Engineer: A tryptophan sits on a loop of our target, a Nudix hydrolase domain-containing protein from the Parcubacteria group, and a 75-residue helical minibinder is modelled against it.

The target sequence is MDDKKLFRVIITAIVVKDKKYLVLQRAGWEKRWPLRWTVPGGKISTEDYTQRPKDAGEWWYNVLESTLRREVKEEAGIKIKNIRYVTSLADAPEDNYPTIVISCLSDWSGGKIKFDHSMVDFKWVNLKEAKKIDLIEGIYDELVMAEQVRQGKTIGEIKISKSRPKKHNKRNKIS

The starting binder is GRRRFSSRAEMLASIDRMIEALRISDNPARLFELFLDYMRDMGVSEADVAAARERARRTGDSREALRALRRRLAQ

Here is the predicted structure of the unmutated complex.
């Protein structure tokens, strides 16, 4: 099996409430991106759906939704609804499995923010506020695309944001 | 369920990451307490957690307290 041709699949949820997007701060003890800001999400695992009966033949339906509801509940303690596609992104590392990320938009539908050990803070932000947050690379662009989806644009109408100008890194004022 | 570090090396690395995180945070006191809770939940003894907390209180330096904890746990 050629590992370069099989993807690890990650799904993310951009959660909107009252026209603001949920961003979460990763814990300082995390291996990747300590104290940087992200959106809820995680790797798709067969455990998310194989415990229930198959829906048709060998298939389970709605597996992305199942993973996403679990990840949002675990990382942020909230419920979501109206999950919809925003974009996908992928890497192509030479010496590891490539990753595809399926980025989705969803509406908050209940609950108060409560973290697991992976997160230490949260904010609800509009795009202007998000520019001032130390987001993991690509997250801001995904928020801009999610805003277009929320405004009714479809896949062919969404404009991919070019890299924004870099701000000086205020690392811990940012944290 | 109570979790555990997969190795001593991972435990020490998490402390190293947290020492750097405390340097750059604008709320290091809060992050320090959250980290001590995490260490306890991951199986670090109550005595070691309490010693780190007391050392930070006495010295006012949570990063030094984590360095001291690291030395104890590395033995």
């Amino acid at each position: 099996m050629d590992d370069k041709k099989l993807f690890r699949v990650i799904i993310t949820a951009i959660v909107v409430k009252d026209k603001k997007y949920l961003v979460l701060q990763r814990a300082g003890w995390e291996k990747r991106w300590p104290l940087r800001w992200t959106v809820p999400g995680g790797k798709i695992s067969t455990e998310d759906y194989t415990q229930r009966p198959k829906d048709a033949g060998e298939w389970w339906y709605n597996v992305l939704e199942s993973t996403l509801r679990r990840e949002v509940k675990e990382e942020a303690g909230i419920k979501i609804k109206n999950i919809r596609y925003v974009t996908s992104l992928a890497d192509a590392p030479e010496d590891n499995y490539p990753t595809i990320v399926i980025s989705c938009l969803s509406d908050w539908s209940g609950g108060k923010i409560k973290f697991d050990h992976s997160m230490v803070d949260f904010k609800w932000v509009n795009l202007k506020e998000a520019k001032k947050i130390d987001l993991i690379e690509g997250i801001y662009d995904e928020l801009v695309m999610a805003e277009q989806v929320r405004q009714g644009k479809t896949i062919g109408e969404i404009k991919i944001s070019k890299s924004r100008p870099k701000k000086h890194n205020k690392r811990n004022k940012i944290s | 369920g109570r979790r555990r570090f997969s190795s001593r090396a991972e435990m020490l690395a998490s402390i190293d990451r947290m020492i750097e995180a405390l340097r750059i945070s604008d709320n290091p006191a809060r992050l320090f307490e959250l980290f001590l809770d995490y260490m306890r939940d991951m199986g670090v003894s109550e005595a070691d957690v309490a010693a780190a907390r007391e050392r930070a209180r006495r010295t006012g330096d949570s990063r030094e307290a984590l360095r001291a904890l690291r030395r104890r746990l590395a033995q």

What surrounds that tryptophan?

Analyst: It is the target's Trp29, flanked by Gly28, Glu30 and Lys31. The target also presents Leu35 and Val120 on strands and His117 on a loop, and the binder faces this surface with its first two helices. All structures and binding effects here come from a model, with nothing measured. Each variant is compared with the reference, the best design so far.

Engineer: The binder's Arg23, on helix 1, only grazes the target's Asn172. Does R23S hurt or help binding?

Analyst: Neither, by the prediction. Serine makes no lasting contact with the target, and the arginine probably contributes too little to be missed. The starting design remains the reference.

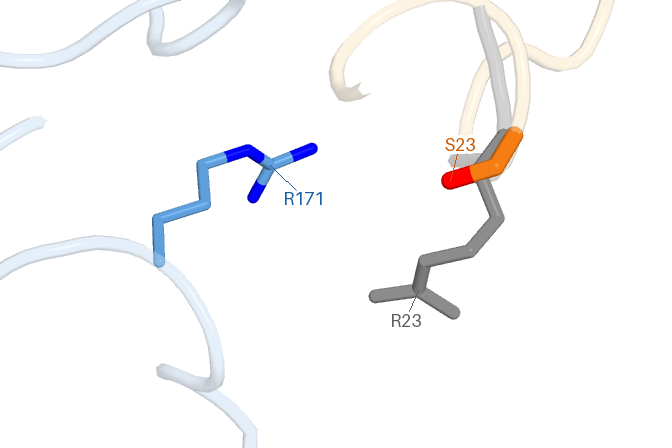
R23S near the target's Arg171, with the old side chain in gray, the new one in orange and target residues in blue. Here and below, any dashes link polar atoms that lie close in one sampled model; the description keeps to bonds found in a majority of the models.

Engineer: The binder's Phe35, on helix 2, rests against the target's Trp29. What's the verdict on F35I?

Analyst: Very unfavourable, with much weaker predicted binding. The model cannot place this variant with confidence. A shorter, branched side chain presumably fails to reproduce the broad contact a phenyl ring makes with tryptophan.

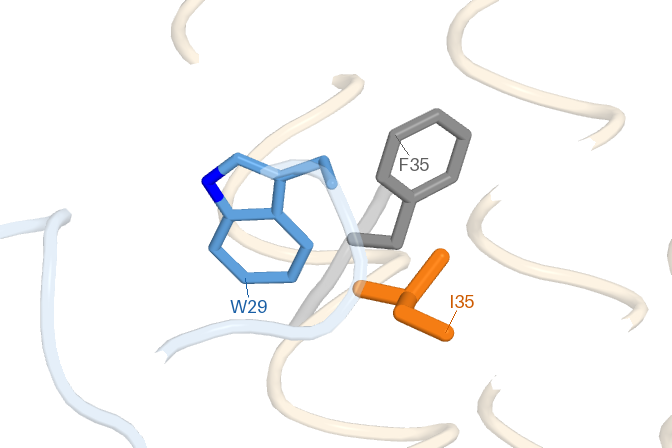
F35I beside the target's Trp29.

Engineer: The binder's Ala21, on helix 1, lies against the target's Gly28 and Leu35. Would A21K give the target a stronger partner?

Analyst: No, a far weaker one is predicted, with no reliable binding position. Alanine facing glycine suggests a very close approach, which would leave little room for a long, charged lysine.

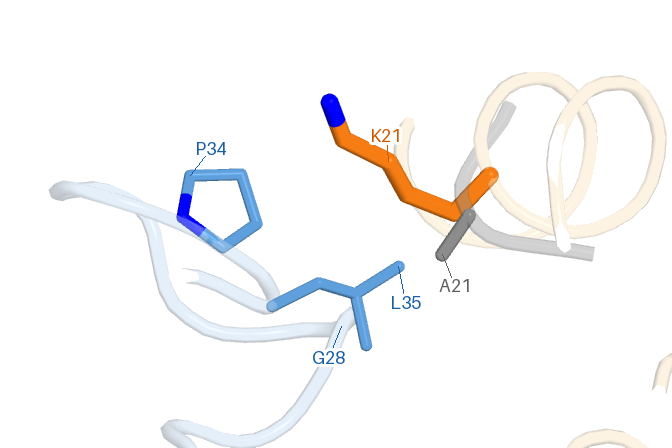
A21K with the target's Gly28, Pro34 and Leu35.

Engineer: Ser14, on the binder's first helix, just brushes the target's Trp29. Does S14K help or hurt?

Analyst: It helps predicted binding, and this variant becomes the reference. Lys14 lies along the target's Trp29 and forms a salt bridge with its Glu30. Both parts of lysine seem useful here: the hydrocarbon stem covers the ring, and the charged tip reaches the acid.

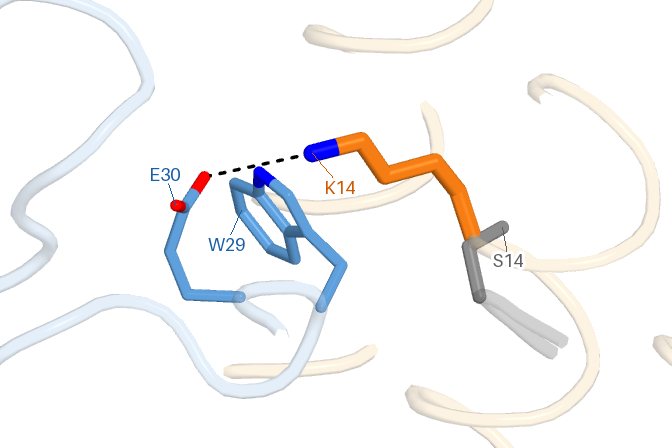
S14K with the target's Trp29 and Glu30.

Engineer: The binder's Tyr38, on helix 2, touches both Trp29 and His117 of the target. How does Y38W fare?

Analyst: Very unfavourably: computed binding is much weaker, and no dependable pose emerges. Being aromatic is apparently not enough. The larger double ring may not fit the space tyrosine occupies between those two target residues.

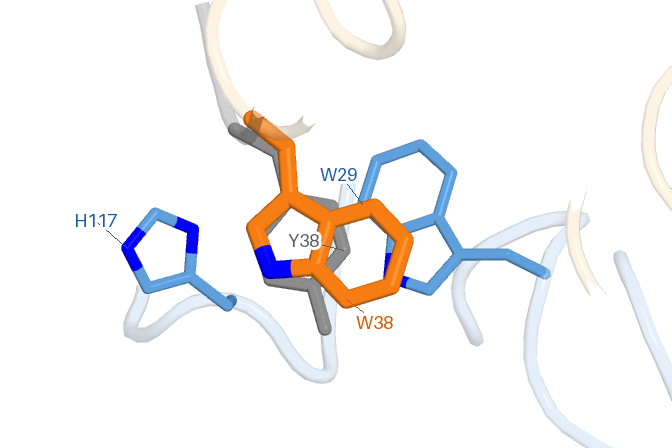
Y38W with the target's Trp29 and His117.

Engineer: Arg30, on the binder's second helix, hydrogen-bonds to the backbone of the target's Val120. Does R30N make a stronger partner than the reference?

Analyst: No, the prediction is a much weaker one, whose placement is uncertain. Asparagine can donate hydrogen bonds too, but it is probably too short to reach that backbone.

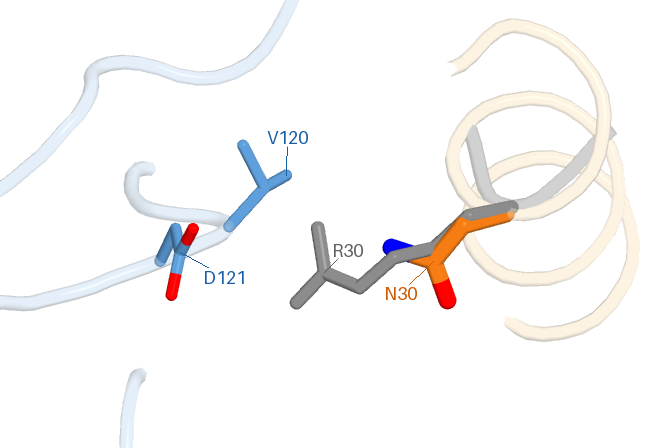
R30N near the target's Val120 and Asp121.

Engineer: The binder's Asp41, also on helix 2, sits against the target's His117 and hydrogen-bonds to it. What does D41P do to binding?

Analyst: It hurts badly in the model, which finds no convincing arrangement for the pair. Proline removes the carboxylate and can also distort a helix, and this variant cannot separate the two effects.

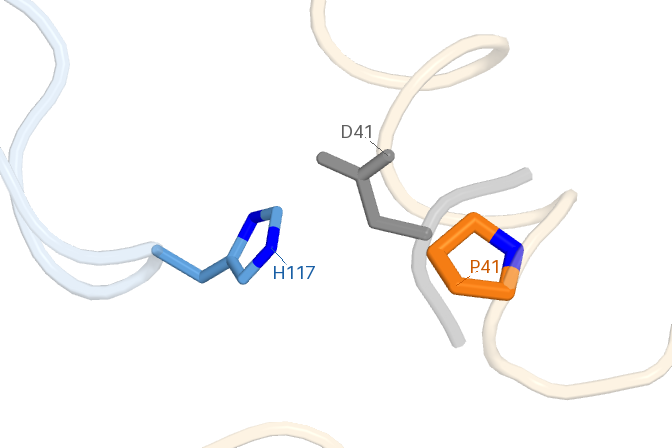
D41P beside the target's His117.

Engineer: Back to the binder's Arg30 and its bond to the target's Val120 backbone. What's the verdict on R30H?

Analyst: Strongly unfavourable, with far weaker predicted binding and again no trustworthy pose. Histidine and asparagine are both shorter than arginine and lack its steady positive charge. Reach may matter, as may charge, since the target's Asp121 is nearby.

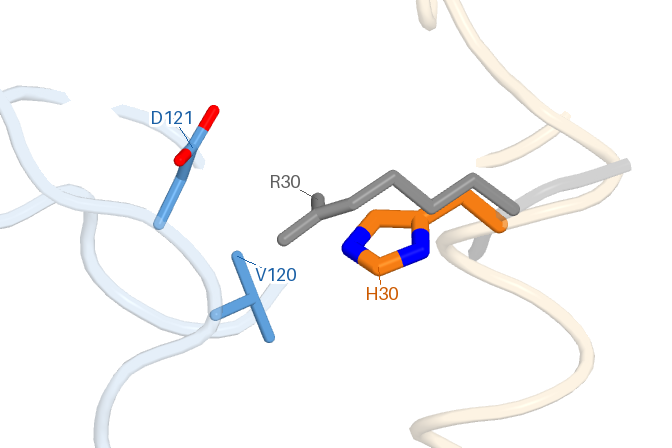
R30H near the target's Val120 and Asp121.

Engineer: Take the binder's Phe35 again, against the target's Trp29. Is the F35M variant a stronger partner?

Analyst: No, a weaker one in the prediction. Met35 still touches Trp29, but the binder's Lys14 loses its salt bridge to the target's Glu30, and the binder's Met18 loses contact with the target's Gly28. Flexible methionine may keep the local contact without holding the loop as the rigid ring does.

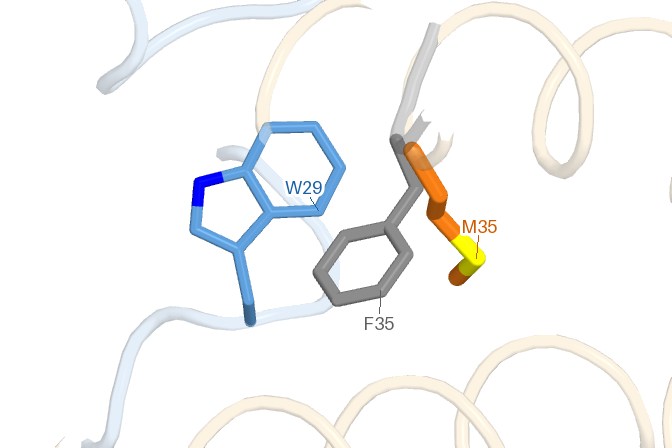
F35M beside the target's Trp29.

Engineer: The binder's Leu31, on helix 2, nestles against the target's Leu35 and Val120. Does L31N hurt or help?

Analyst: It helps, by the prediction, so the reference now carries S14K and L31N. Asn31 only skims the target's Trp29, Leu35 and Val120, while the binder's Leu34 gains contact with Trp29. A smaller residue may let its neighbours settle closer, but the contacts don't fully explain a gain from giving up hydrophobic packing.

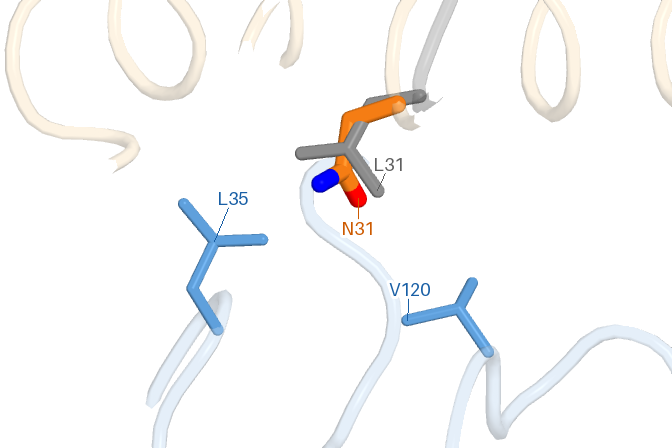
L31N with the target's Leu35 and Val120.

Engineer: In this reference, the binder's Arg17 on helix 1 leans on the target's Trp29 and Lys31. What's the verdict on R17T?

Analyst: Very unfavourable, as modelled binding falls a long way. Thr17 keeps only the Trp29 contact, and the binder shifts. Its Met18 comes away from Trp29, and its Asp41 no longer rests against the target's His117. Arginine's long side chain likely braces the whole arrangement by spanning the loop.

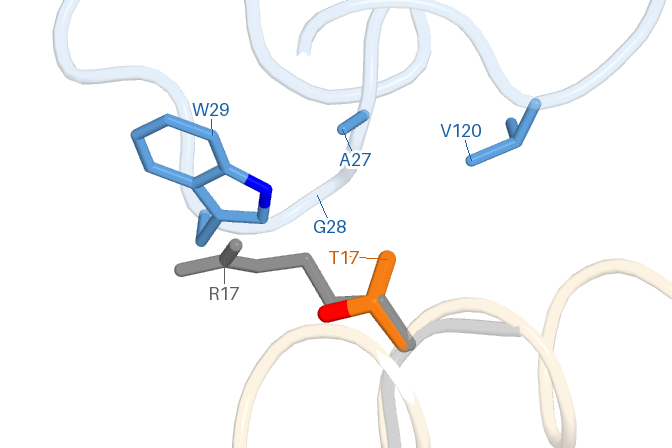
R17T, with the old binder laid onto the new pose, and the target's Ala27, Gly28, Trp29 and Val120.

Engineer: The binder's Arg63, on helix 4, has no persistent contact with the target. Would R63A give a stronger partner?

Analyst: No, an equivalent one is predicted. Alanine makes no contact either, as fits a position away from the interface. The reference stays as it is.

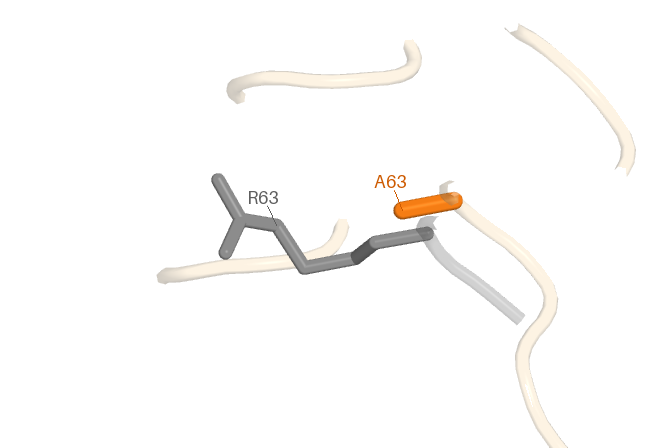
R63A, with no target residue close enough to be drawn.

Engineer: Met18, on the binder's first helix, contacts the target's Gly28 and Trp29. Does M18Q help or hurt?

Analyst: It helps predicted binding, and joins S14K and L31N in the reference. Gln18 keeps the Trp29 contact but not the one with Gly28. The binder's Arg17 regains a hydrogen bond to the Trp29 backbone seen in the starting design, while its Leu34 leaves Trp29. Glutamine is similar in length to methionine but polar, which may suit a spot near the loop's backbone, and the benefit may come through Arg17.

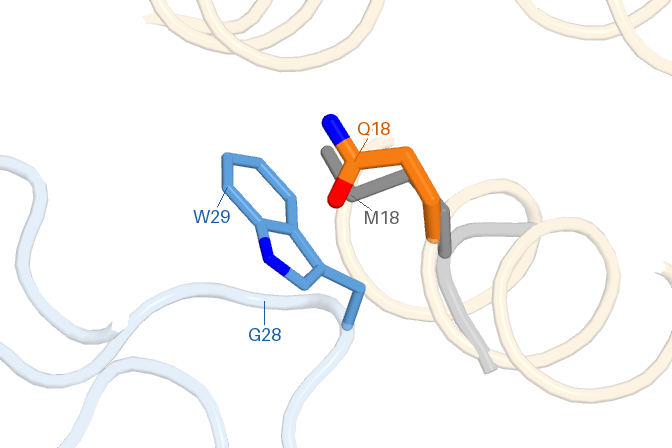
M18Q with the target's Gly28 and Trp29.

Engineer: The binder's Phe35 still lies against the target's Trp29. What's the verdict on F35Y?

Analyst: Strongly unfavourable, with much weaker computed binding. Tyr35 leaves Trp29 for the target's Phe115 and Val120, and hydrogen-bonds to the Val120 backbone. The added hydroxyl plausibly draws the ring away, and the new contacts don't compensate. Together with isoleucine and methionine, this suggests the position needs a plain, nonpolar ring against the tryptophan.

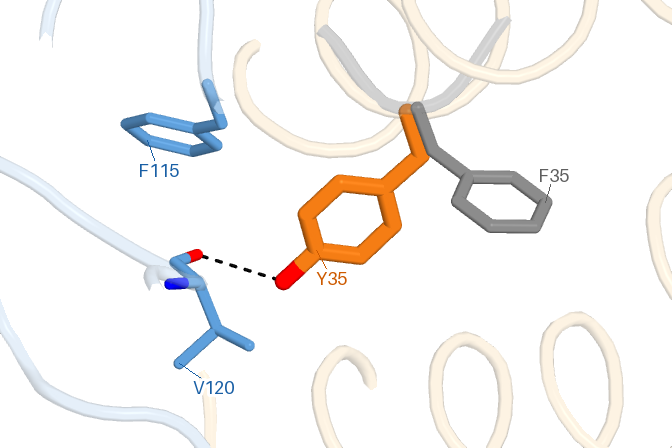
F35Y, with the old binder laid onto the new pose, and the target's Phe115 and Val120.

Engineer: The binder's Asp37, on helix 2, makes only glancing contact with the target's His117. Does D37K give a stronger partner?

Analyst: No, a far weaker one is predicted. Lys37 has no stable contact with the target, and so small a change in contacts doesn't explain so large a loss. Reversing the charge near His117 might be responsible.

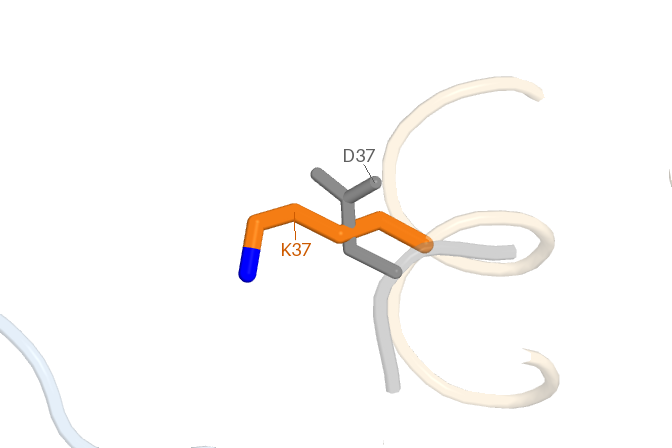
D37K, with no target residue close enough to be drawn.

Engineer: Which design comes out best overall?

Analyst: The one carrying S14K, L31N and M18Q. Its predicted binding is far better than the starting design's, and its interface is modelled with confidence.

Its sequence is GRRRFSSRAEMLAKIDRQIEALRISDNPARNFELFLDYMRDMGVSEADVAAARERARRTGDSREALRALRRRLAQ

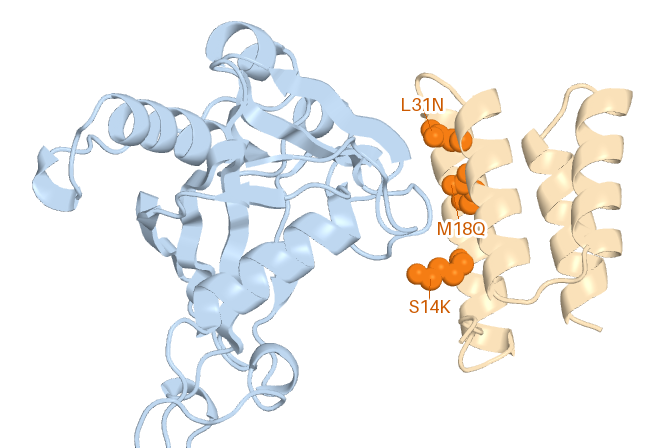
The whole final complex, with the target in pale blue, the binder in pale orange and the side chains that differ from the start as orange spheres.

Engineer: So what does this target want from a binder?

Analyst: Above all, the predictions favour surrounding the target's Trp29. The binder's Lys14, Arg17 and Gln18 supply long side chains with polar tips, Lys14 also pairing with the target's Glu30 and Arg17 bonding to the loop's backbone. From helix 2, Phe35 and Tyr38 add aromatic rings of a particular size and polarity.

Around that centre, they favour a small residue at binder position 21, facing the target's Gly28 and Leu35, and asparagine over leucine at 31. The binder's Arg30 reaches the target's Val120 backbone, and its Asp41 bonds to the target's His117. The binder's Ile24 and Leu34 add hydrophobic contact with the target's Leu35 and Val120 respectively, though neither is varied here.

The predictions argue against shortening the binder's Arg17 or Arg30, replacing Phe35 even with a close relative, enlarging Ala21 or Tyr38, and placing proline at 41 or lysine at 37. Binder positions 23 and 63 accept smaller residues with little predicted effect.